The surface the binder covers is mostly helical and strongly acidic, with a greasy patch in its middle. It belongs to a DUF7344 domain-containing protein from Halobacteria, and the binder is a nanobody, which reaches it with three loops (CDR1, CDR2 and CDR3) and some framework. Structures and verdicts here are all computed; nobody has measured how tightly any of these proteins bind.

Target sequence: MRYEDEKKFQRNNYYRDPPVALMETLDEIFSLFSEERRRYVLYYLDQVGGKVSIDELVEQIHDWETSSSHDSAPPDEFEKITISLGHNHLPQIEDATHIEFQRENEQIWISSLSVETDVLLSVSKAIEQPSNSTDINLGTDP
Starting nanobody, the first reference: EVQLVESGGGVVQPGGSLRLSCVASRITSSISIMAWYRQTPGNQRDWLATITSSGRQFYADSVKGRFTVSRDNAKNTVYLQMNSLRPEDTALYYCRDLLLQYWGQGTLVTVSS

Structure prediction before any mutation:
Amino acid sequence: MRYEDEKKFQRNNYYRDPPVALMETLDEIFSLFSEERRRYVLYYLDQVGGKVSIDELVEQIHDWETSSSHDSAPPDEFEKITISLGHNHLPQIEDATHIEFQRENEQIWISSLSVETDVLLSVSKAIEQPSNSTDINLGTDP
Amino acid sequence: EVQLVESGGGVVQPGGSLRLSCVASRITSSISIMAWYRQTPGNQRDWLATITSSGRQFYADSVKGRFTVSRDNAKNTVYLQMNSLRPEDTALYYCRDLLLQYWGQGTLVTVSS
């Protein structure tokens, strides 16, 4: 019967458990960061720190994606960006509990971020270094 | 309720030119990122050109050099100038607001041989 007592012991550790909300927040943060385009959305909204029109966001994403790996934009790339923002990326950001995402008229912004999100976003941005130029920097890396 | 109305379609001989217009009405703000598509019977709509709010232009390879997209924000209007038309350009032409996902009803272009 010691295994039955072991299960009861596991349930009696309420005071030492990390908050469930904190663990779910980390999973949500990494889920939000799992796609390059969604990271670019978060980078830009954080960089501006105020209201952004969706068409401005689409154009910025197009510039960053074009600069990072591909020559010219493929056909219908703006349509693909717009569809993915509306059906995937913006809804996921809006549903995140660690981000206060706002929309008014045709403008969007982040009104607050959790400290964990802010730190991880800053590190992720520093690693990716999105560029507004079409120049591909082929400098030597270690 | 935003409404997009295309006009300027018609019948033209190969090598001819047409200028299509797309007027947005009942819009609460200016037109945003706008695009032109065309459709032949039994096929999906094909993307042709996009013009951003800042006026940057992008074209499908099939029309690059022959078609020019432009905008007049004061009139909430987008244009497609079509030059050197070919019989394969015969189609129903649509404009679209990519952010609001509205389509117009289309304007027919026929390039008769």

Residues are numbered sequentially along each chain. On the target, Ile54, Val58, Pro75 and Phe78 offer greasy contact, while Asp55, Glu59, Asp63, Glu79 and Glu106 carry negative charge. In the starting model, nanobody Arg56 pairs with Glu59 and Asp63, and Arg96 with Glu79. Each candidate below changes two nanobody residues of the current reference; the residues they touch are the target's.

In the reference, Ile33 in CDR1 packs on Asp55 and Val58, and Leu98 in CDR3 packs on Phe78. A candidate carries I33V and L98S. What happens to computed binding?

Prediction: it goes down sharply, and the reference stays. The model finds no reliable placement for this candidate, so its new contacts cannot be read. A likely factor is that serine, small and polar, is a poor substitute for leucine against Phe78.

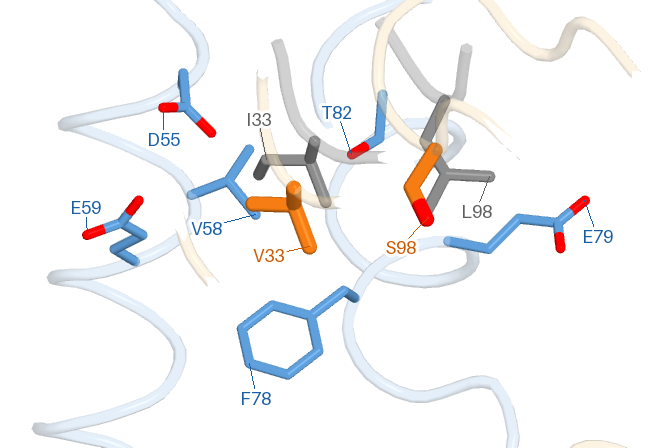
Close-up of I33V and L98S, with old side chains gray, new ones orange and target residues, including Asp55, Val58 and Phe78, blue. Throughout, dashed lines are the polar contacts of just the one model drawn; the description keeps to bonds found in a majority of the models.

Ser29 in CDR1 hydrogen-bonds to Glu106, while Gln57 in CDR2 has no steady contact with the target. How does a candidate with S29F and Q57R compare?

Prediction: computed binding drops a long way, so the reference is unchanged. Again the pose is too uncertain to show what the new residues touch. Phenylalanine cannot replace serine's side-chain hydrogen bond to an acid, which may contribute; the role of Q57R is unclear.

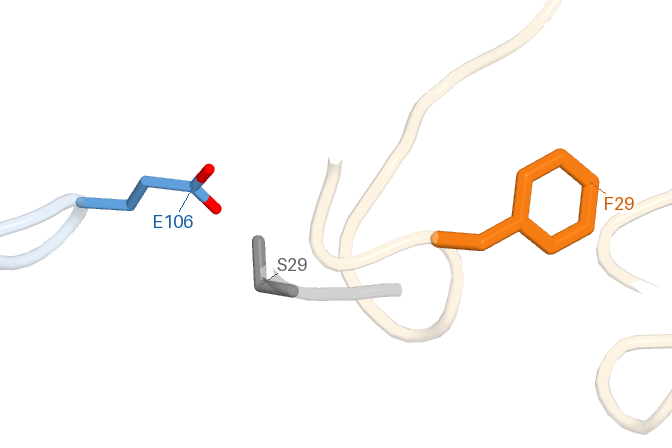
Close-up of S29F near target Glu106, with the variant laid onto the reference's pose.

Ser54 in CDR2 hydrogen-bonds to Glu59, and Leu98 packs on Phe78. The next candidate combines S54Y with L98I. Does the interface tolerate the pair?

Prediction: no, computed binding goes down steeply and the reference is kept. No trustworthy arrangement emerges. Tyrosine is far bulkier than serine, so crowding beside Glu59 is a plausible cause, but the pair does not show which substitution matters more.

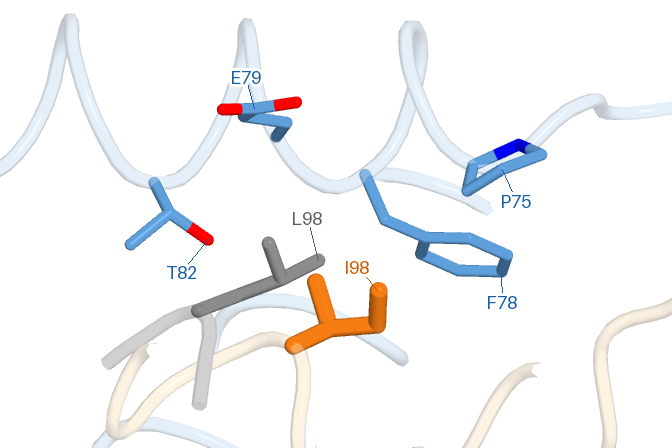
Close-up of L98I with target residues Pro75, Phe78, Glu79 and Thr82.

Phe58 in CDR2 packs on His62 and Phe78; Leu100 in CDR3 only grazes Glu106. What do F58D and L100F do together?

Prediction: computed binding falls heavily, and the reference remains. The candidate's placement is unresolved. The likelier culprit is F58D, which puts a negative charge where an aromatic ring met greasy and aromatic neighbors on an acidic surface.

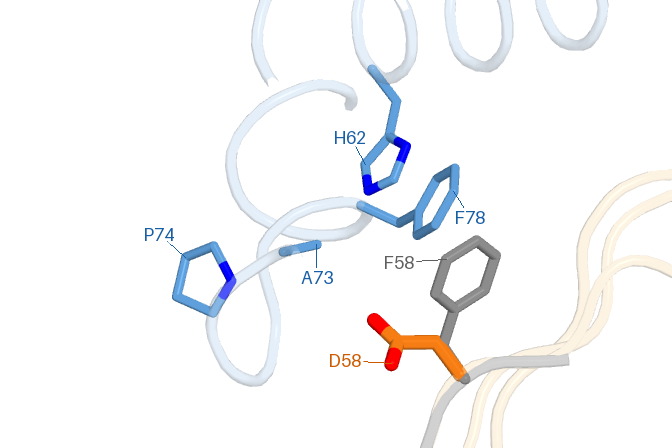
Close-up of F58D with target residues His62, Ala73, Pro74 and Phe78, the variant laid onto the reference's pose.

Now CDR3 alone changes. Leu99 packs on Ile54 and Asp55, and Leu100 still just grazes Glu106. Where does a candidate with L99V and L100Q land?

Prediction: computed binding goes up, and this candidate becomes the reference. Val99 packs on the same two residues, and Gln100 touches Glu106 as lightly as leucine did. The listed contacts therefore do not explain the gain, nor do they divide it between the substitutions.

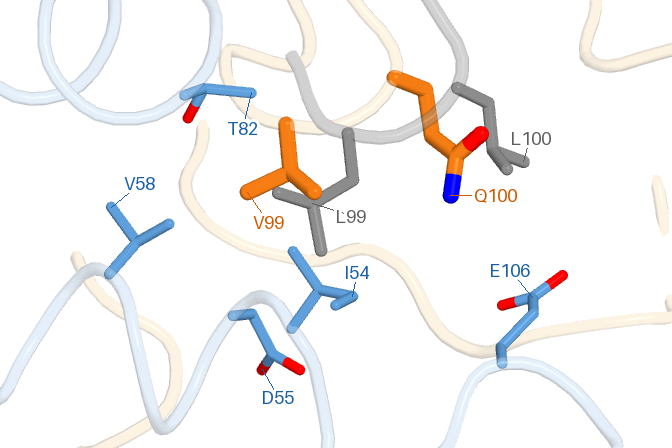
Close-up of L99V and L100Q with target residues Ile54, Asp55, Val58, Thr82 and Glu106.

Ser32 in CDR1 packs on Asp55, and Phe58 packs on His62 and Phe78. Suppose S32H and F58S arrive together. Which way does computed binding move?

Prediction: far down, leaving the reference in place. His32 keeps its packing on Asp55 and adds a hydrogen bond to Glu106, but Ser58 merely skims Ala73. The lost aromatic contact at position 58 probably outweighs the new hydrogen bond.

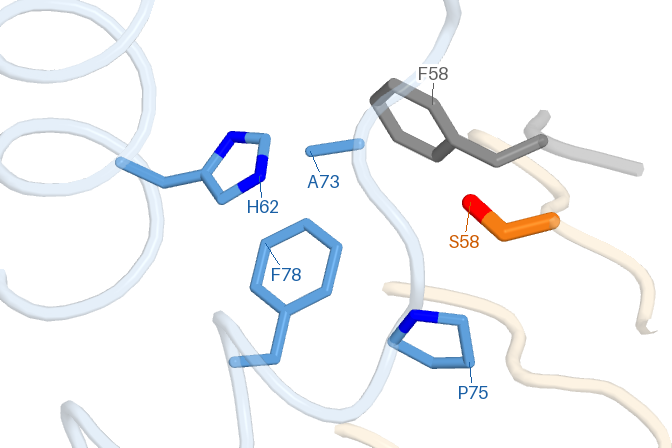
Close-up of F58S with target residues His62, Ala73, Pro75 and Phe78.

In the current reference, Thr28 in CDR1 lightly touches Glu106, and Ser29 no longer has a steady contact. What follows from T28H and S29N?

Prediction: computed binding is about level, so the reference is retained. His28 has no steady contact, while Asn29 lightly meets Asn105 and Glu106. One weak contact seems to have been exchanged for another at the edge of the interface.

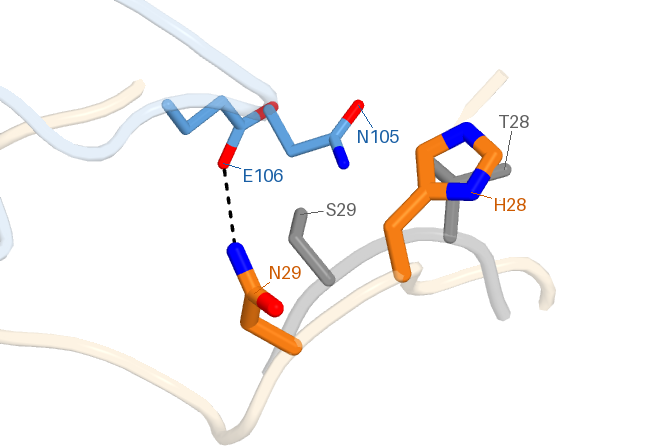
Close-up of T28H and S29N with target residues Asn105 and Glu106.

Arg96 in CDR3 forms a salt bridge with Glu79, and Val99 packs on Ile54 and Asp55. Can R96H and V99T take over?

Prediction: not fully; computed binding goes down, and the reference holds. His96 still hydrogen-bonds to Glu79 but no longer forms the salt bridge, and Thr99 keeps Asp55 while losing Ile54. Weaker charge pairing and less greasy contact both fit the result.

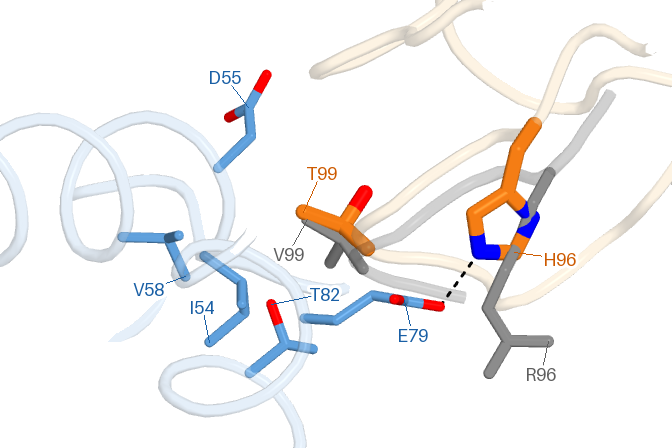
Close-up of R96H and V99T with target residues Ile54, Asp55, Val58, Glu79 and Thr82.

Ser54 hydrogen-bonds to Glu59. Gln101 in CDR3 makes light contact with Glu79, Thr82 and Ile83. How does a candidate with S54A and Q101K fare?

Prediction: computed binding plunges, and the reference stands. The new contacts are not resolved. Alanine has no side-chain group to hydrogen-bond with Glu59, which may account for part of the loss; the share due to Q101K cannot be separated.

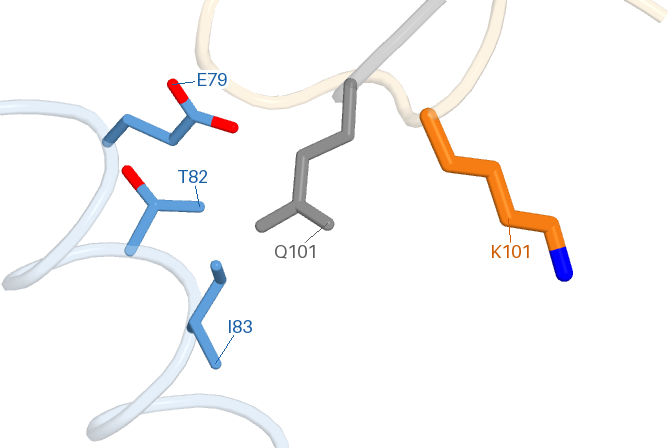
Close-up of Q101K with target residues Glu79, Thr82 and Ile83, the variant laid onto the reference's pose.

Ser32 packs on Asp55, as does Val99, which also packs on Ile54. With S32R and V99Q, what becomes of this corner?

Prediction: computed binding goes down greatly, and the reference is not replaced. Arg32 barely meets Asp55. Gln99 keeps both packing contacts and adds a hydrogen bond to Asp55; the backbone of Ile33 gains one there too, while Ser53 loses its own. These contacts do not account for so large a fall.

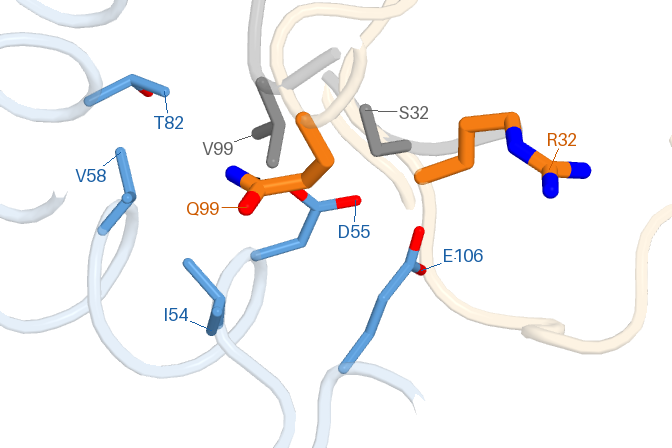
Close-up of S32R and V99Q with target residues Ile54, Asp55, Val58, Thr82 and Glu106.

Leu98 packs on Phe78, and Gln101 lightly touches Glu79, Thr82 and Ile83. A candidate brings in two positive charges, L98K and Q101R. Do they suit this acidic surface?

Prediction: apparently not, since computed binding falls sharply and the reference carries on. The model cannot place the candidate dependably. Burying lysine's charge against Phe78 is probably costly, whatever acids lie nearby.

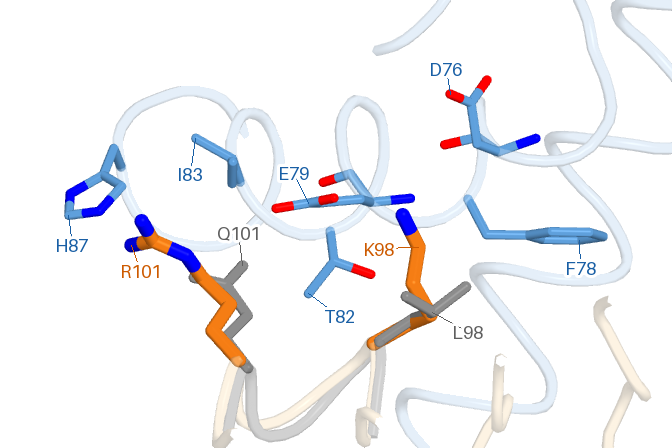
Close-up of L98K and Q101R with target residues including Asp76, Phe78, Glu79 and Thr82, the variant laid onto the reference's pose.

Ser29 has no steady contact, and Ser54 hydrogen-bonds to Glu59. What is the effect of S29R with S54H?

Prediction: computed binding goes down, though not drastically, and the reference persists. Arg29 packs on Glu106 and forms a salt bridge with it; His54 keeps the hydrogen bond to Glu59 and packs there as well. More contacts do not help here, perhaps because histidine is bulky for serine's place.

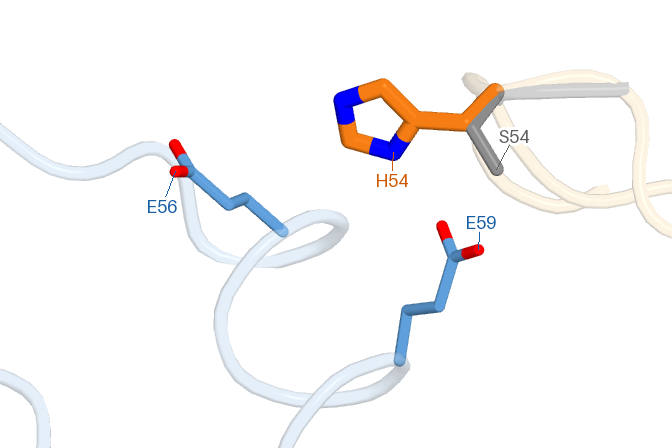
Close-up of S54H with target residues Glu56 and Glu59.

Two neighbors in CDR2 change next. Thr52 hydrogen-bonds to Glu59 and packs on it and on Phe78; Ser53 hydrogen-bonds to Asp55. What do T52Y and S53G do?

Prediction: they send computed binding down by a large margin, so the reference survives. No settled pose shows the new contacts. Tyrosine's extra bulk and glycine's missing side chain could each disturb this stretch.

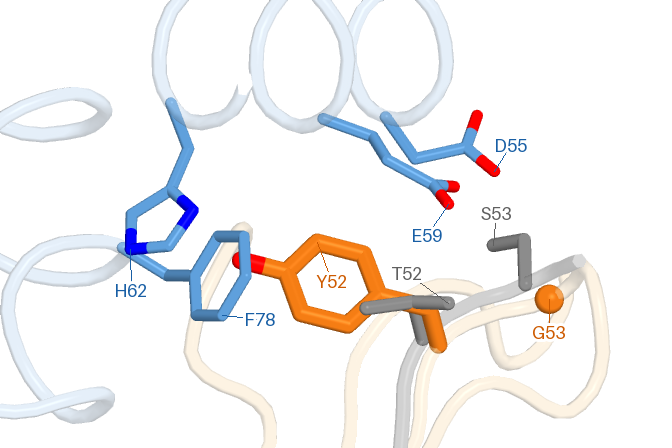
Close-up of T52Y and S53G with target residues Asp55, Glu59, His62 and Phe78, the variant laid onto the reference's pose.

Arg56 in CDR2 now forms its salt bridge with Asp63 alone, and Phe58 packs on His62 and Phe78. How do the close relatives R56K and F58Y perform?

Prediction: computed binding goes up, and the candidate takes over as reference. Lys56 retains the salt bridge and Tyr58 the packing. Conserved charge and aromaticity explain why the site accepts the pair, but not why it improves.

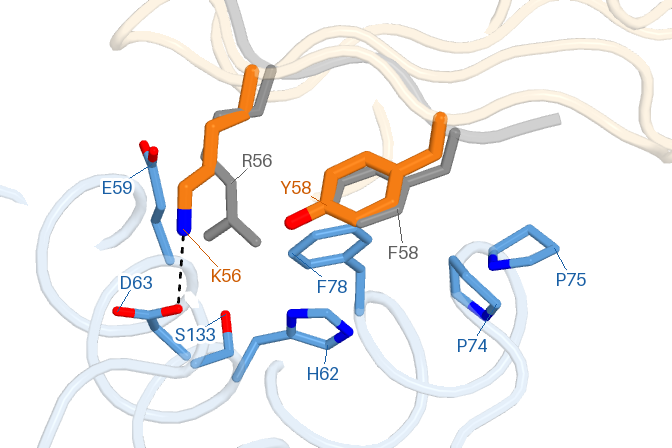
Close-up of R56K and F58Y with target residues including His62, Asp63, Phe78 and Ser133.

Ser32 packs on Asp55, and Tyr59, at the end of CDR2, has no steady contact. What comes of S32G and Y59R?

Prediction: computed binding rises, and this candidate is the new reference. Gly32 only brushes Asp55. Arg59 gains a hydrogen bond to Asp71, but between the two backbones, not through its charged side chain. Ile33's backbone now hydrogen-bonds to Asp55, Ser53 loses its bond there, and Asp97 sits unfavorably close to that same acid. The added backbone bond may help, though the shares of the two substitutions remain unknown.

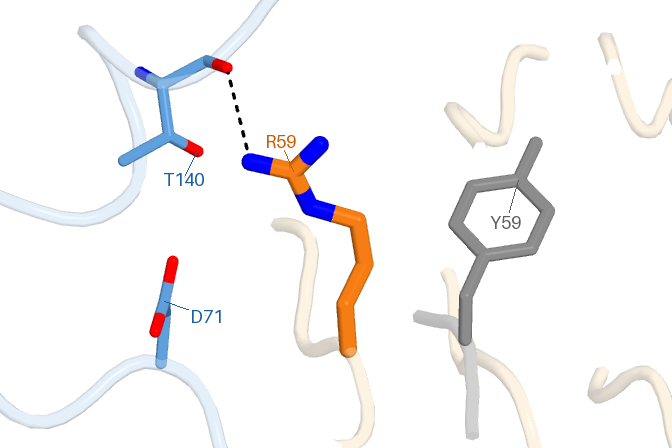
Close-up of Y59R with target residues Asp71 and Thr140.

In this reference, Lys56 forms a salt bridge with Asp63, hydrogen-bonds to Ser133 and packs on Asn137; Tyr58 packs on His62, Ala73 and Phe78. What if K56R and Y58F restore the starting residues?

Prediction: computed binding goes down, and the reference keeps its place. Arg56 holds the salt bridge but loses Ser133 and Asn137, while Phe58 packs just as tyrosine did. Lysine's additional contacts are a reasonable explanation, though the pair leaves tyrosine's part open.

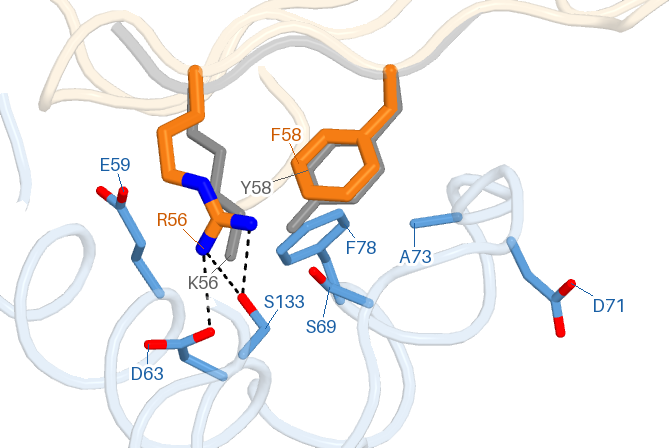
Close-up of K56R and Y58F with target residues including Asp63, Ala73, Phe78 and Ser133.

The best design overall is therefore the candidate that introduced S32G and Y59R, which also carries L99V, L100Q, R56K and F58Y. Its computed binding is far above that of the starting nanobody, and its modelled interface is held with moderate confidence.

Best design: EVQLVESGGGVVQPGGSLRLSCVASRITSSIGIMAWYRQTPGNQRDWLATITSSGKQYRADSVKGRFTVSRDNAKNTVYLQMNSLRPEDTALYYCRDLVQQYWGQGTLVTVSS

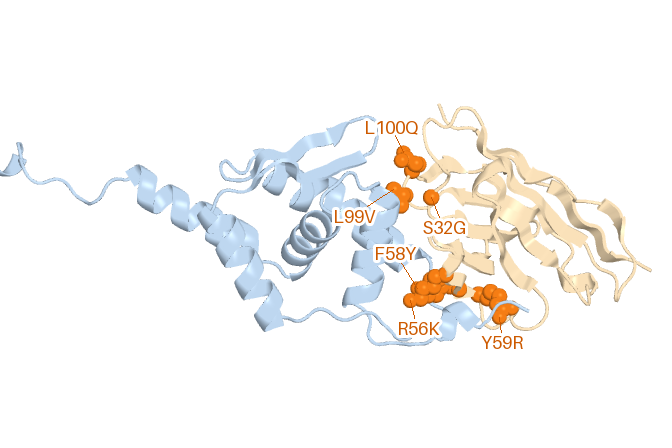
The whole final complex, with the target pale blue, the binder pale orange and the side chains that differ from the start shown as orange spheres.

What does this target want from a binder? The predictions favor a greasy, aromatic center ringed by well-placed polar and positive groups. At position 98, leucine packs on Pro75 and Phe78 in the final model; serine, isoleucine and lysine all appear in candidates that fall sharply, though always with a partner. Position 58 wants an aromatic ring against His62, Ala73 and Phe78: aspartate and serine accompany large losses, while tyrosine and phenylalanine both pack well, with tyrosine in the better pairing. Position 99 favors a compact greasy residue, valine, beside Ile54 and Asp55.

Around that center, a positive residue at 56 suits Asp63, with lysine ahead of arginine when paired with Tyr58. Arginine at 96 suits Glu79 better than histidine appears to. Serine at 54 is best left alone: tyrosine, alanine and histidine all come with losses. Threonine at 52 and serine at 53 are also worth keeping, although they are tested only together. Position 32 accepts glycine, while histidine and arginine there appear only in failing pairs.

The main thing to avoid is adding positive charge merely because the target is acidic. Arginine at 29 reaches Glu106 and still sits in a weaker candidate, and lysine or arginine at 101 appears only in steep declines. Avoid, too, polar or charged replacements in the greasy center, and bulk in the tight CDR2 stretch facing Glu59. Asp97, close to Asp55 in the final model, is a remaining weak point that none of these candidates tests.